Mutating a nanobody against a bacterial cupin

The target is a bacterial cupin, or possibly one domain of it, from a family known for its beta-barrel fold.

Target sequence: MMKNIFENLEYPKGETQEKIDDLFSGKSFRVERILSGGQVSSEWYNQEKEEWVCLLQGEAKLEYENGSILSLQKGDILFIPAHQKHKVIYTSEQCIWLCVFEK

Starting nanobody: EVQLVESGGGLVQPGRSLTLSCAASGFTIGDTFLTWYRQAPGKQRELVAFIEGRINVQADSVKGRFTISRDNAKNSIYLQMNSLRPEDTALYYCAAVPQVHSVSSPQNGYWGQGTQVTVSS

Predicted structure:
């Protein structure tokens, strides 16, 4: 298990790739660290469970199904309800995400 | 009155190139966030590219073929479309949409009327 979320930062080089590290898996929720580097989604994410997200490093933009464009910077927190379709349309290089998912 | 007017669409053969223009009036585009979208019949609107300051991003489906650019002297943005394919057939819109801090905010902004691009033999 990783003790420091800023360790072992092996950013992916592919445009659609993310590196996902499991940090914790409990009965009610799980926690992931996601590393991205200039990624744009090829598909819409449509999750069955709630997600809480914090962008720890970098910047990003998300597109929502209603057409809204959300701009995220370091430290920004976002709650994504179940079935809220979203797509990552931009990340800067070397983004670090902390994500909490309802189980 | 804020307006965005697209032009440059048309019928082209596969493999050819086309340049779309979007002229803004009623505001100065500067370094603001500006986008190109497209929508084919029966499909959802798709973000194709955006520009903000020096950042240029193209959607995965058009990366390497399309390039967005800005000319502040003409208060316009452009979409250079190379190696066109039949699946690029769509109505293309430019837009000046605000970036929001909350996913629950309704999208507000200015949208052009669109210019049709048809890629066919």
């Amino acid at each position: 298990m990783m003790k420091n979320i800023f360790e072992n930062l092996e950013y992916p080089k592919g445009e659609t790739q993310e590196k996902i590290d499991d940090l914790f898996s409990g009965k009610s929720f799980r926690v992931e660290r996601i590393l991205s580097g200039g990624q744009v989604s090829s598909e819409w994410y449509n999750q069955e469970k709630e997600e809480w997200v914090c962008l720890l490093q970098g910047e990003a933009k998300l597109e929502y199904e209603n057409g809204s464009i959300l701009s995220l910077q370091k430290g920004d927190i976002l709650f994504i309800p179940a079935h809220q379709k979203h797509k990552v349309i931009y990340t800067s290089e070397q983004c670090i995400w902390l994500c909490v998912f309802e189980k | 009155e804020v307006q965005l007017v697209e032009s440059g669409g048309g019928l082209v053969q596969p493999g050819r190139s086309l340049t779309l223009s979007c002229a803004a009036s009623g505001f100065t585009i500067g370094d603001t966030f500006l986008t190109w979208y497209r929508q084919a019949p029966g499909k959802q609107r798709e973000l194709v590219a955006f520009i903000e300051g020096r950042i240029n991003v193209q959607a995965d489906s058009v990366k390497g073929r399309f390039t967005i650019s800005r000319d502040n002297a003409k208060n316009s943005i452009y979409l250079q479309m190379n190696s066109l394919r039949p699946e690029d057939t769509a109505l293309y819109y430019c837009a000046a949409v605000p970036q929001v801090h909350s996913v629950s905010s309704p999208q507000n902004g200015y949208w052009g009327q669109g210019t049709q691009v048809t890629v066919s033999s």

The site lies mostly on the target's strands, where hydrophobic Ile69, Ile89 and Tyr90 sit alongside charged Lys61 and Glu63. The nanobody covers this surface with CDR1, CDR2 and some framework, while CDR3 runs along target residues 67 to 71. Numbering is sequential along each chain and follows no antibody scheme. All structures and binding changes here are computed predictions, not measurements. The starting nanobody serves as the first lead.

1. Mutating isoleucine 55 to leucine in CDR2 and valine 97 to serine in CDR3 increases predicted affinity, and this variant becomes the current lead. Residue 55 still rests on target Tyr90, and residue 97 still only grazes the surface. Framework Tyr37 gains a hydrogen bond and Arg45 a salt bridge, both to target Glu63, which may outweigh binder Gln99's lost bond to target Lys61.

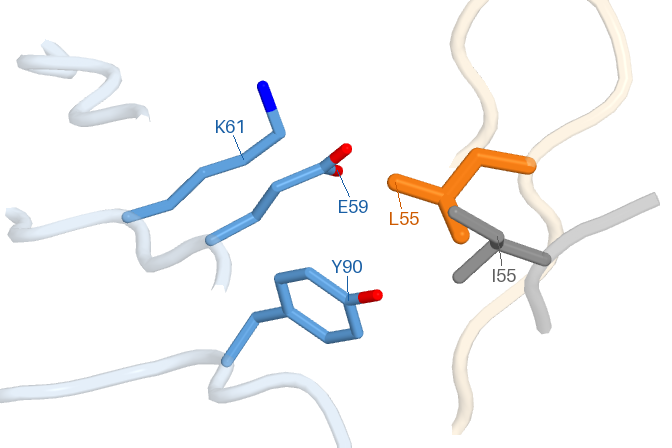
Isoleucine 55 to leucine, with the old side chain gray, the new one orange, and target Glu59, Lys61 and Tyr90 blue. Only one of the repeated predictions is pictured each time, with dashes for its possible hydrogen bonds; a bond that most other predictions lack is treated as absent in the text.

2. In CDR3, proline 98 to leucine, glutamine 99 to tyrosine and valine 103 to isoleucine are predicted to impair binding severely. In the lead, Pro98 pairs its backbone with target Ile69, Gln99 hydrogen-bonds to target Ser71, and Val103 touches target Tyr64 and Leu78. The variant cannot be placed reliably, and no single mutation can be blamed.

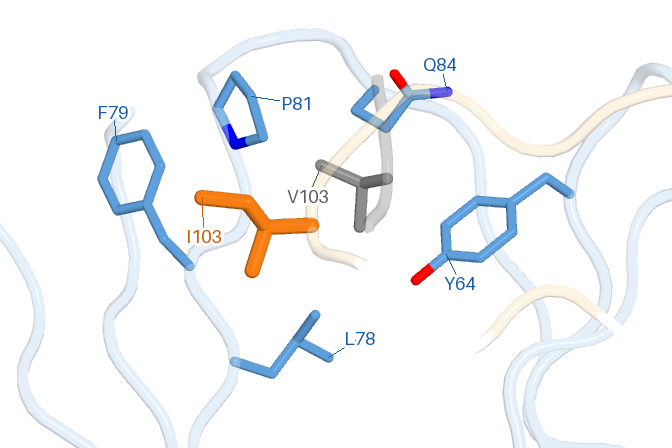
Valine 103 to isoleucine, overlaid on the lead's pose near target Tyr64, Leu78 and Phe79.

3. Phenylalanine 50 to methionine in CDR2, with valine 100 to glutamine and valine 103 to tyrosine in CDR3, gives a far poorer predicted binder. The lead's Phe50 spans target Lys61, Ile89 and Tyr90, and its Val100 lies against target Leu70. Altering three hydrophobic contacts at once may be why no convincing binding mode emerges.

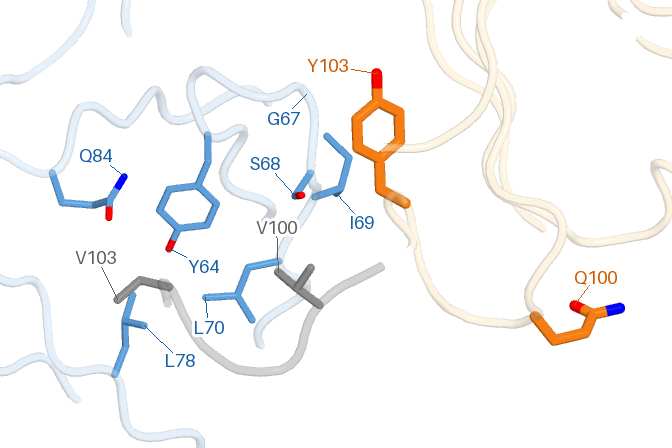
Valine 103 to tyrosine and valine 100 to glutamine, overlaid on the lead's pose near target Tyr64, Leu70 and Leu78.

4. With glycine 109 to valine in CDR3, the modelled interface improves, and the mutation is kept. Glycine has no lasting contact, whereas valine meets target Asn66, Gly67 and Ser68, plausibly filling unused space. Binder Val100 also shifts its backbone bond from target Ile69 to Ser71, and binder His101 reaches target Gln73.

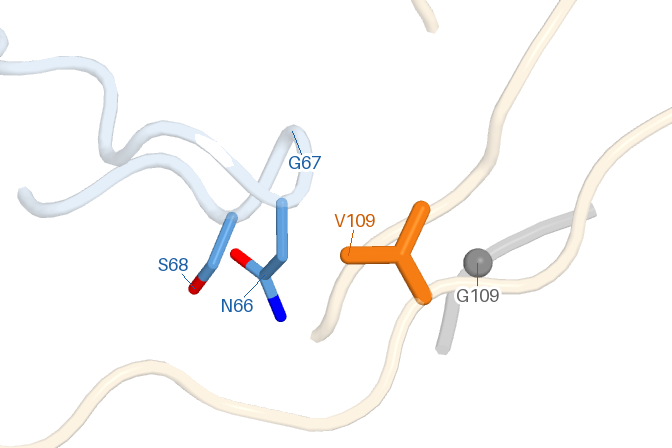
Glycine 109 to valine, beside target Asn66, Gly67 and Ser68.

5. Phenylalanine 33 to leucine in CDR1, with serine 104 to leucine and glutamine 107 to proline in CDR3, is predicted to boost binding, and all three carry forward. Leu33 retains the contacts with target Lys61 and Ile69. Residue 104 trades backbone bonds to target Tyr64 and Gln84 for packing against Phe79. Residue 107 loses its bond to target Asn66 but now nestles against Tyr64, Ser68, Ile69 and Leu70. The added nonpolar contact may outweigh losses such as binder Arg45's salt bridge.

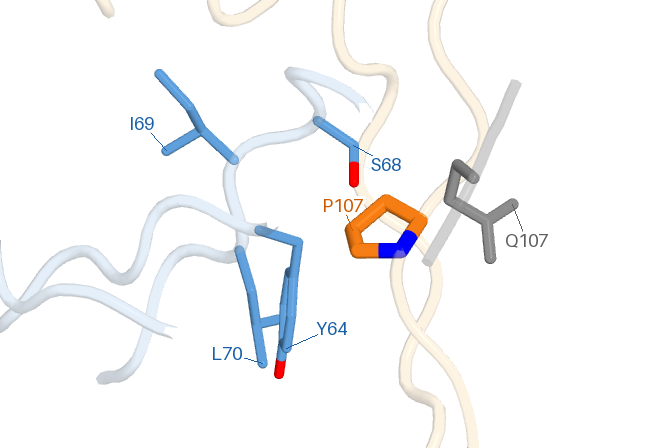
Glutamine 107 to proline, with target Tyr64, Ser68, Ile69 and Leu70.

6. Leucine 55 to aspartate and valine 109 to glutamate decrease predicted affinity sharply, leaving no dependable pose. The lead's nonpolar side chains cover target Tyr90 and Gly67/Ser68, respectively. Carboxylates are probably costly to bury there, especially on an already acidic surface.

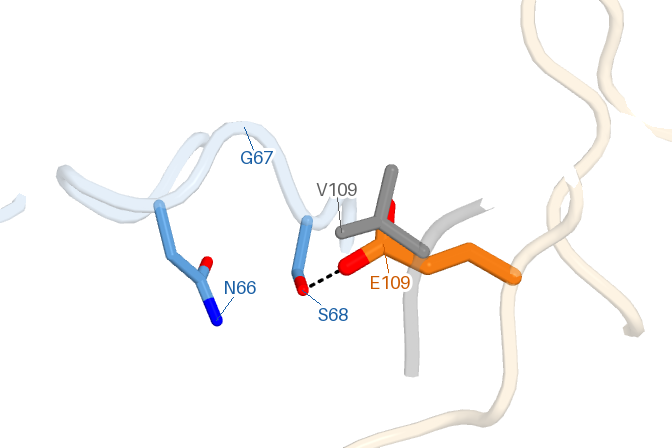
Valine 109 to glutamate, beside target Asn66, Gly67 and Ser68.

7. On changing serine 97 to methionine, the modelled interface deteriorates greatly. In the current lead, Ser97 hydrogen-bonds to the backbone of target Ile69; methionine only presses against Ser68 and Ile69. Binder Thr35, Glu52 and Gln99 also lose contacts with this strand, suggesting that the long side chain displaces its neighbours.

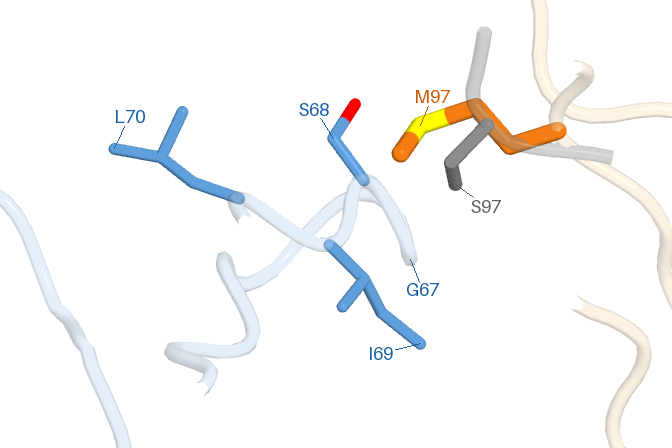
Serine 97 to methionine, with target Gly67 through Leu70.

8. Serine 97 to isoleucine and leucine 104 to isoleucine leave predicted affinity about the same, so the lead stands. Ile97 likewise contacts target Ser68 and Ile69 without the hydrogen bond, and Ile104 merely brushes target Phe79. Binder Glu52 and Gln99 keep their bonds here, so disturbing those may matter more than losing serine's own.

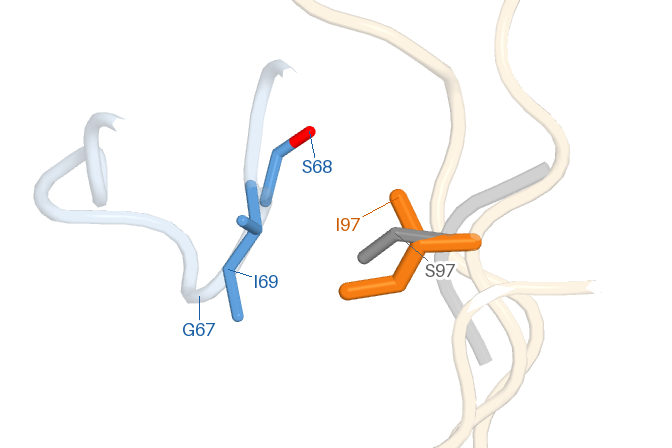
Serine 97 to isoleucine, with target Gly67, Ser68 and Ile69.

9. Leucine 33 to glutamine plus valine 103 to isoleucine is predicted to diminish binding greatly, and the variant has no trustworthy placement. Leu33 sits against target Lys61 and Ile69, while Val103 now pairs its backbone with target Phe79. Isoleucine could make that bond too, so the polar amide beside target Ile69 is the likelier cause.

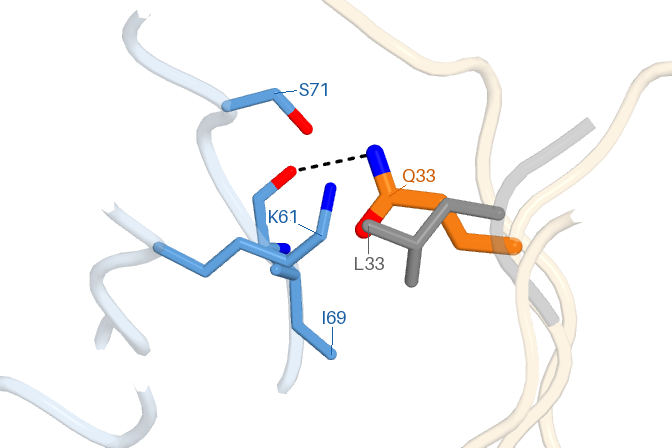
Leucine 33 to glutamine, near target Lys61, Ile69 and Ser71.

10. Combining glutamate 52 to lysine in CDR2 with valine 103 to asparagine and proline 106 to tryptophan in CDR3 yields a much poorer predicted binder, with no settled pose. Glu52 forms a salt bridge with target Lys61, which lysine would be expected to repel. Tryptophan may also be too large for Pro106's place against target Tyr64 and Gln84, and asparagine may unsettle the pairing with target Phe79.

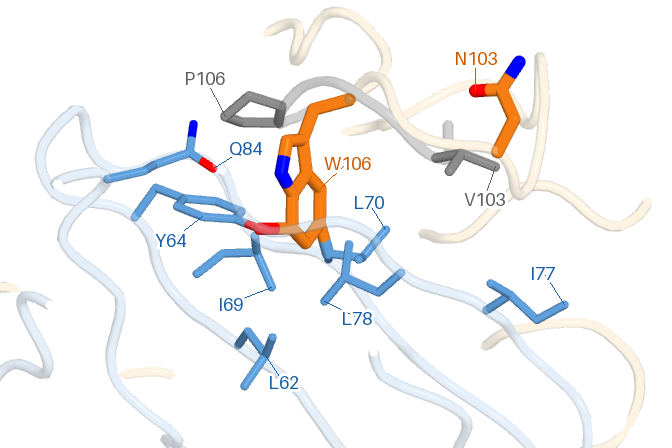
Proline 106 to tryptophan and valine 103 to asparagine, near target Tyr64, Ile77, Leu78 and Gln84.

11. Glutamate 52 to aspartate and proline 98 to phenylalanine are predicted to improve binding, giving a new lead. The shorter acid keeps the salt bridge to target Lys61 but drops a hydrogen bond to Ser71, and residue 98 has no steady contact before or after. Binder Arg54 gains a salt bridge to target Glu59, a possible source of the gain that cannot be assigned to either mutation.

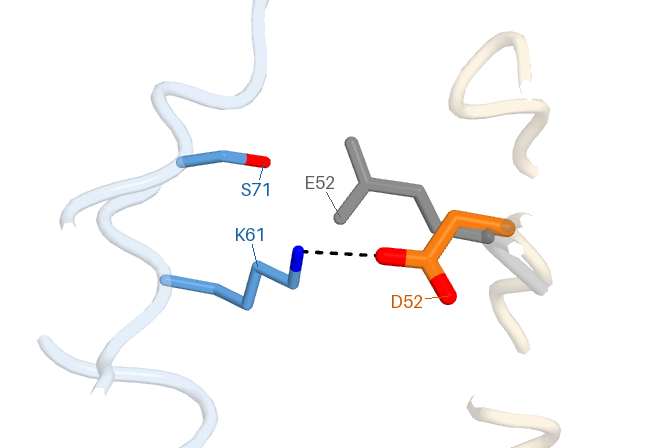
Glutamate 52 to aspartate, with target Lys61 and Ser71.

12. With proline 107 to isoleucine, predicted affinity decreases steeply. Isoleucine still touches target Tyr64, Ser68 and Leu70 but leaves Ile69. Binder Gln99 and Val103 lose their bonds to the backbone of target Ile69 and Phe79, suggesting that the proline ring holds much of CDR3 in register.

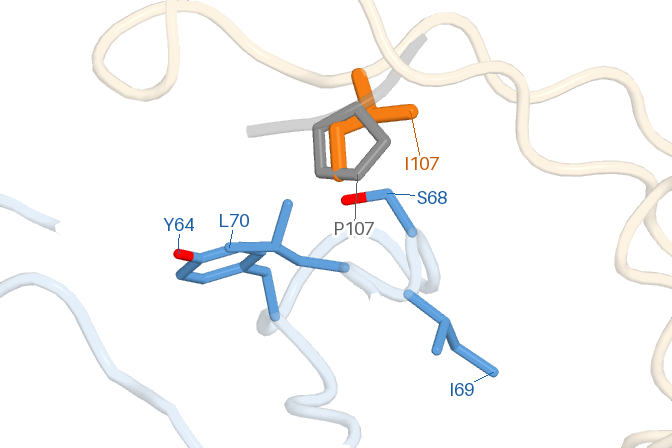
Proline 107 to isoleucine, with target Tyr64, Ser68, Ile69 and Leu70.

13. Leucine 33 to valine and valine 109 to threonine make a poorer predicted binder. The shorter Val33 reaches target Ile69 but no longer Lys61. Thr109 adds a hydrogen bond to target Ser68, while binder Pro107 loses contact there; the new bond apparently does not repay the lost packing.

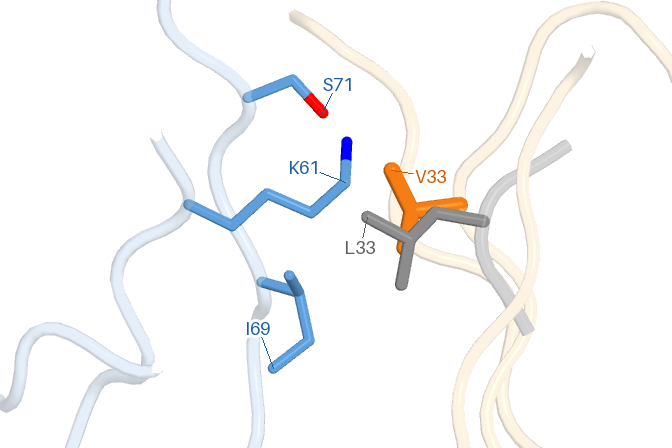
Leucine 33 to valine, near target Lys61, Ile69 and Ser71.

14. After phenylalanine 50 to methionine and valine 103 to isoleucine, predicted binding is essentially unchanged, and neither is kept. Met50 holds target Lys61 but gives up Ile89 and Tyr90. Ile103 preserves valine's contact with target Ile77 and backbone bond to Phe79, and adds packing against Phe79, so loss and gain may cancel.

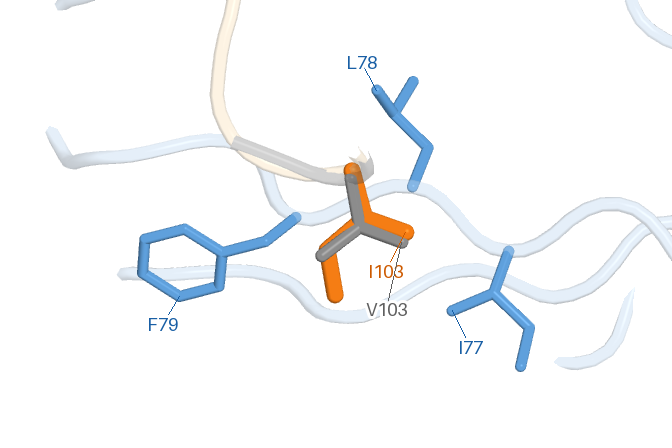
Valine 103 to isoleucine, beside target Ile77, Leu78 and Phe79.

15. Leucine 34 to methionine in CDR1, aspartate 52 to glutamate and valine 103 to threonine have little net effect on predicted affinity, and the lead stays. Residue 34 makes no steady contact either way, and Thr103 reproduces valine's contacts, consistent with their similar shape. Glu52 regains its bond to target Ser71, while binder Arg54 loses its bridge to target Glu59.

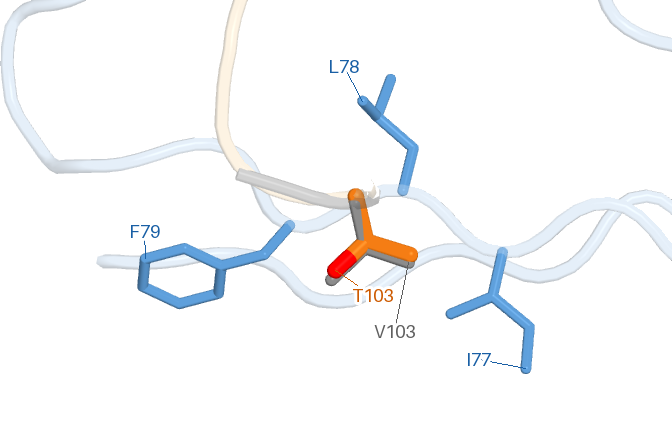
Valine 103 to threonine, beside target Ile77, Leu78 and Phe79.

16. Leucine 55 to tyrosine and valine 109 to serine are predicted to impair binding substantially. Tyr55 stays on target Tyr90, adding contact with Lys61 and a hydrogen bond to Glu59, and Ser109 still touches target Ser68. These contacts do not explain the decline.

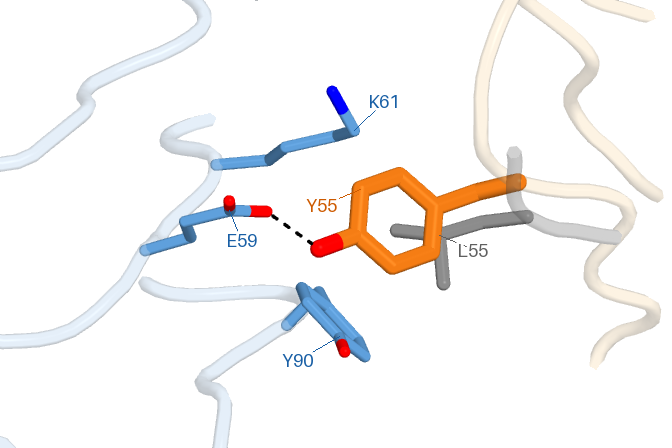
Leucine 55 to tyrosine, with target Glu59, Lys61 and Tyr90.

The best design is variant 11, a far better predicted binder than the start, with an interface modelled at moderate confidence. Its new residues are Leu33, Asp52, Leu55, Ser97, Phe98, Leu104, Pro107 and Val109.

Final nanobody: EVQLVESGGGLVQPGRSLTLSCAASGFTIGDTLLTWYRQAPGKQRELVAFIDGRLNVQADSVKGRFTISRDNAKNSIYLQMNSLRPEDTALYYCAASFQVHSVLSPPNVYWGQGTQVTVSS

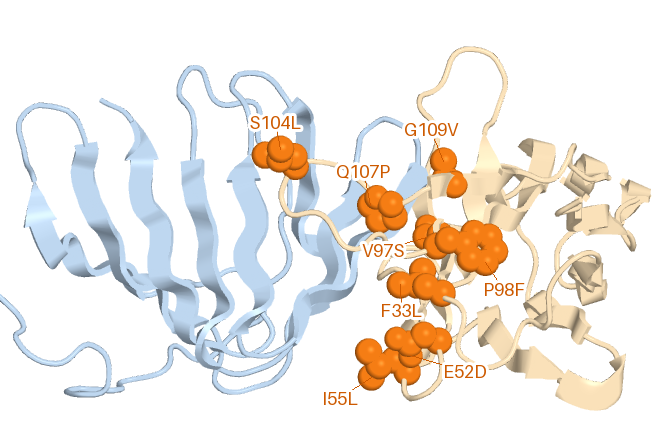
The final complex, with the target pale blue, the binder pale orange, and side chains that differ from the start as orange spheres.

The predictions favor nonpolar binder residues at 33, 50 and 55, covering target Lys61, Ile69, Ile89 and Tyr90. They also favor complementary charges, with either acid at binder position 52 facing target Lys61 and binder Arg54 able to reach target Glu59. Framework Tyr37 supplies a hydrogen bond to target Glu63.

In CDR3, they favor a loop that hydrogen-bonds to the target's backbone at Ile69 and Phe79. Binder Pro107 and Val109, which pack around target Ser68, have the clearest support because each is tested alone. Binder position 103 accepts beta-branched valine, isoleucine or threonine in the final setting, and 97 accepts serine or isoleucine, although these alternatives are tested only alongside other mutations.

The clearest things to avoid in the binder are methionine at 97 and exchanging Pro107 for isoleucine. Less certainly, since they come in combination, the predictions disfavor a polar or shorter residue at 33, a positive charge at 52, tryptophan at 106, and acidic or hydroxyl-bearing side chains at 55 and 109.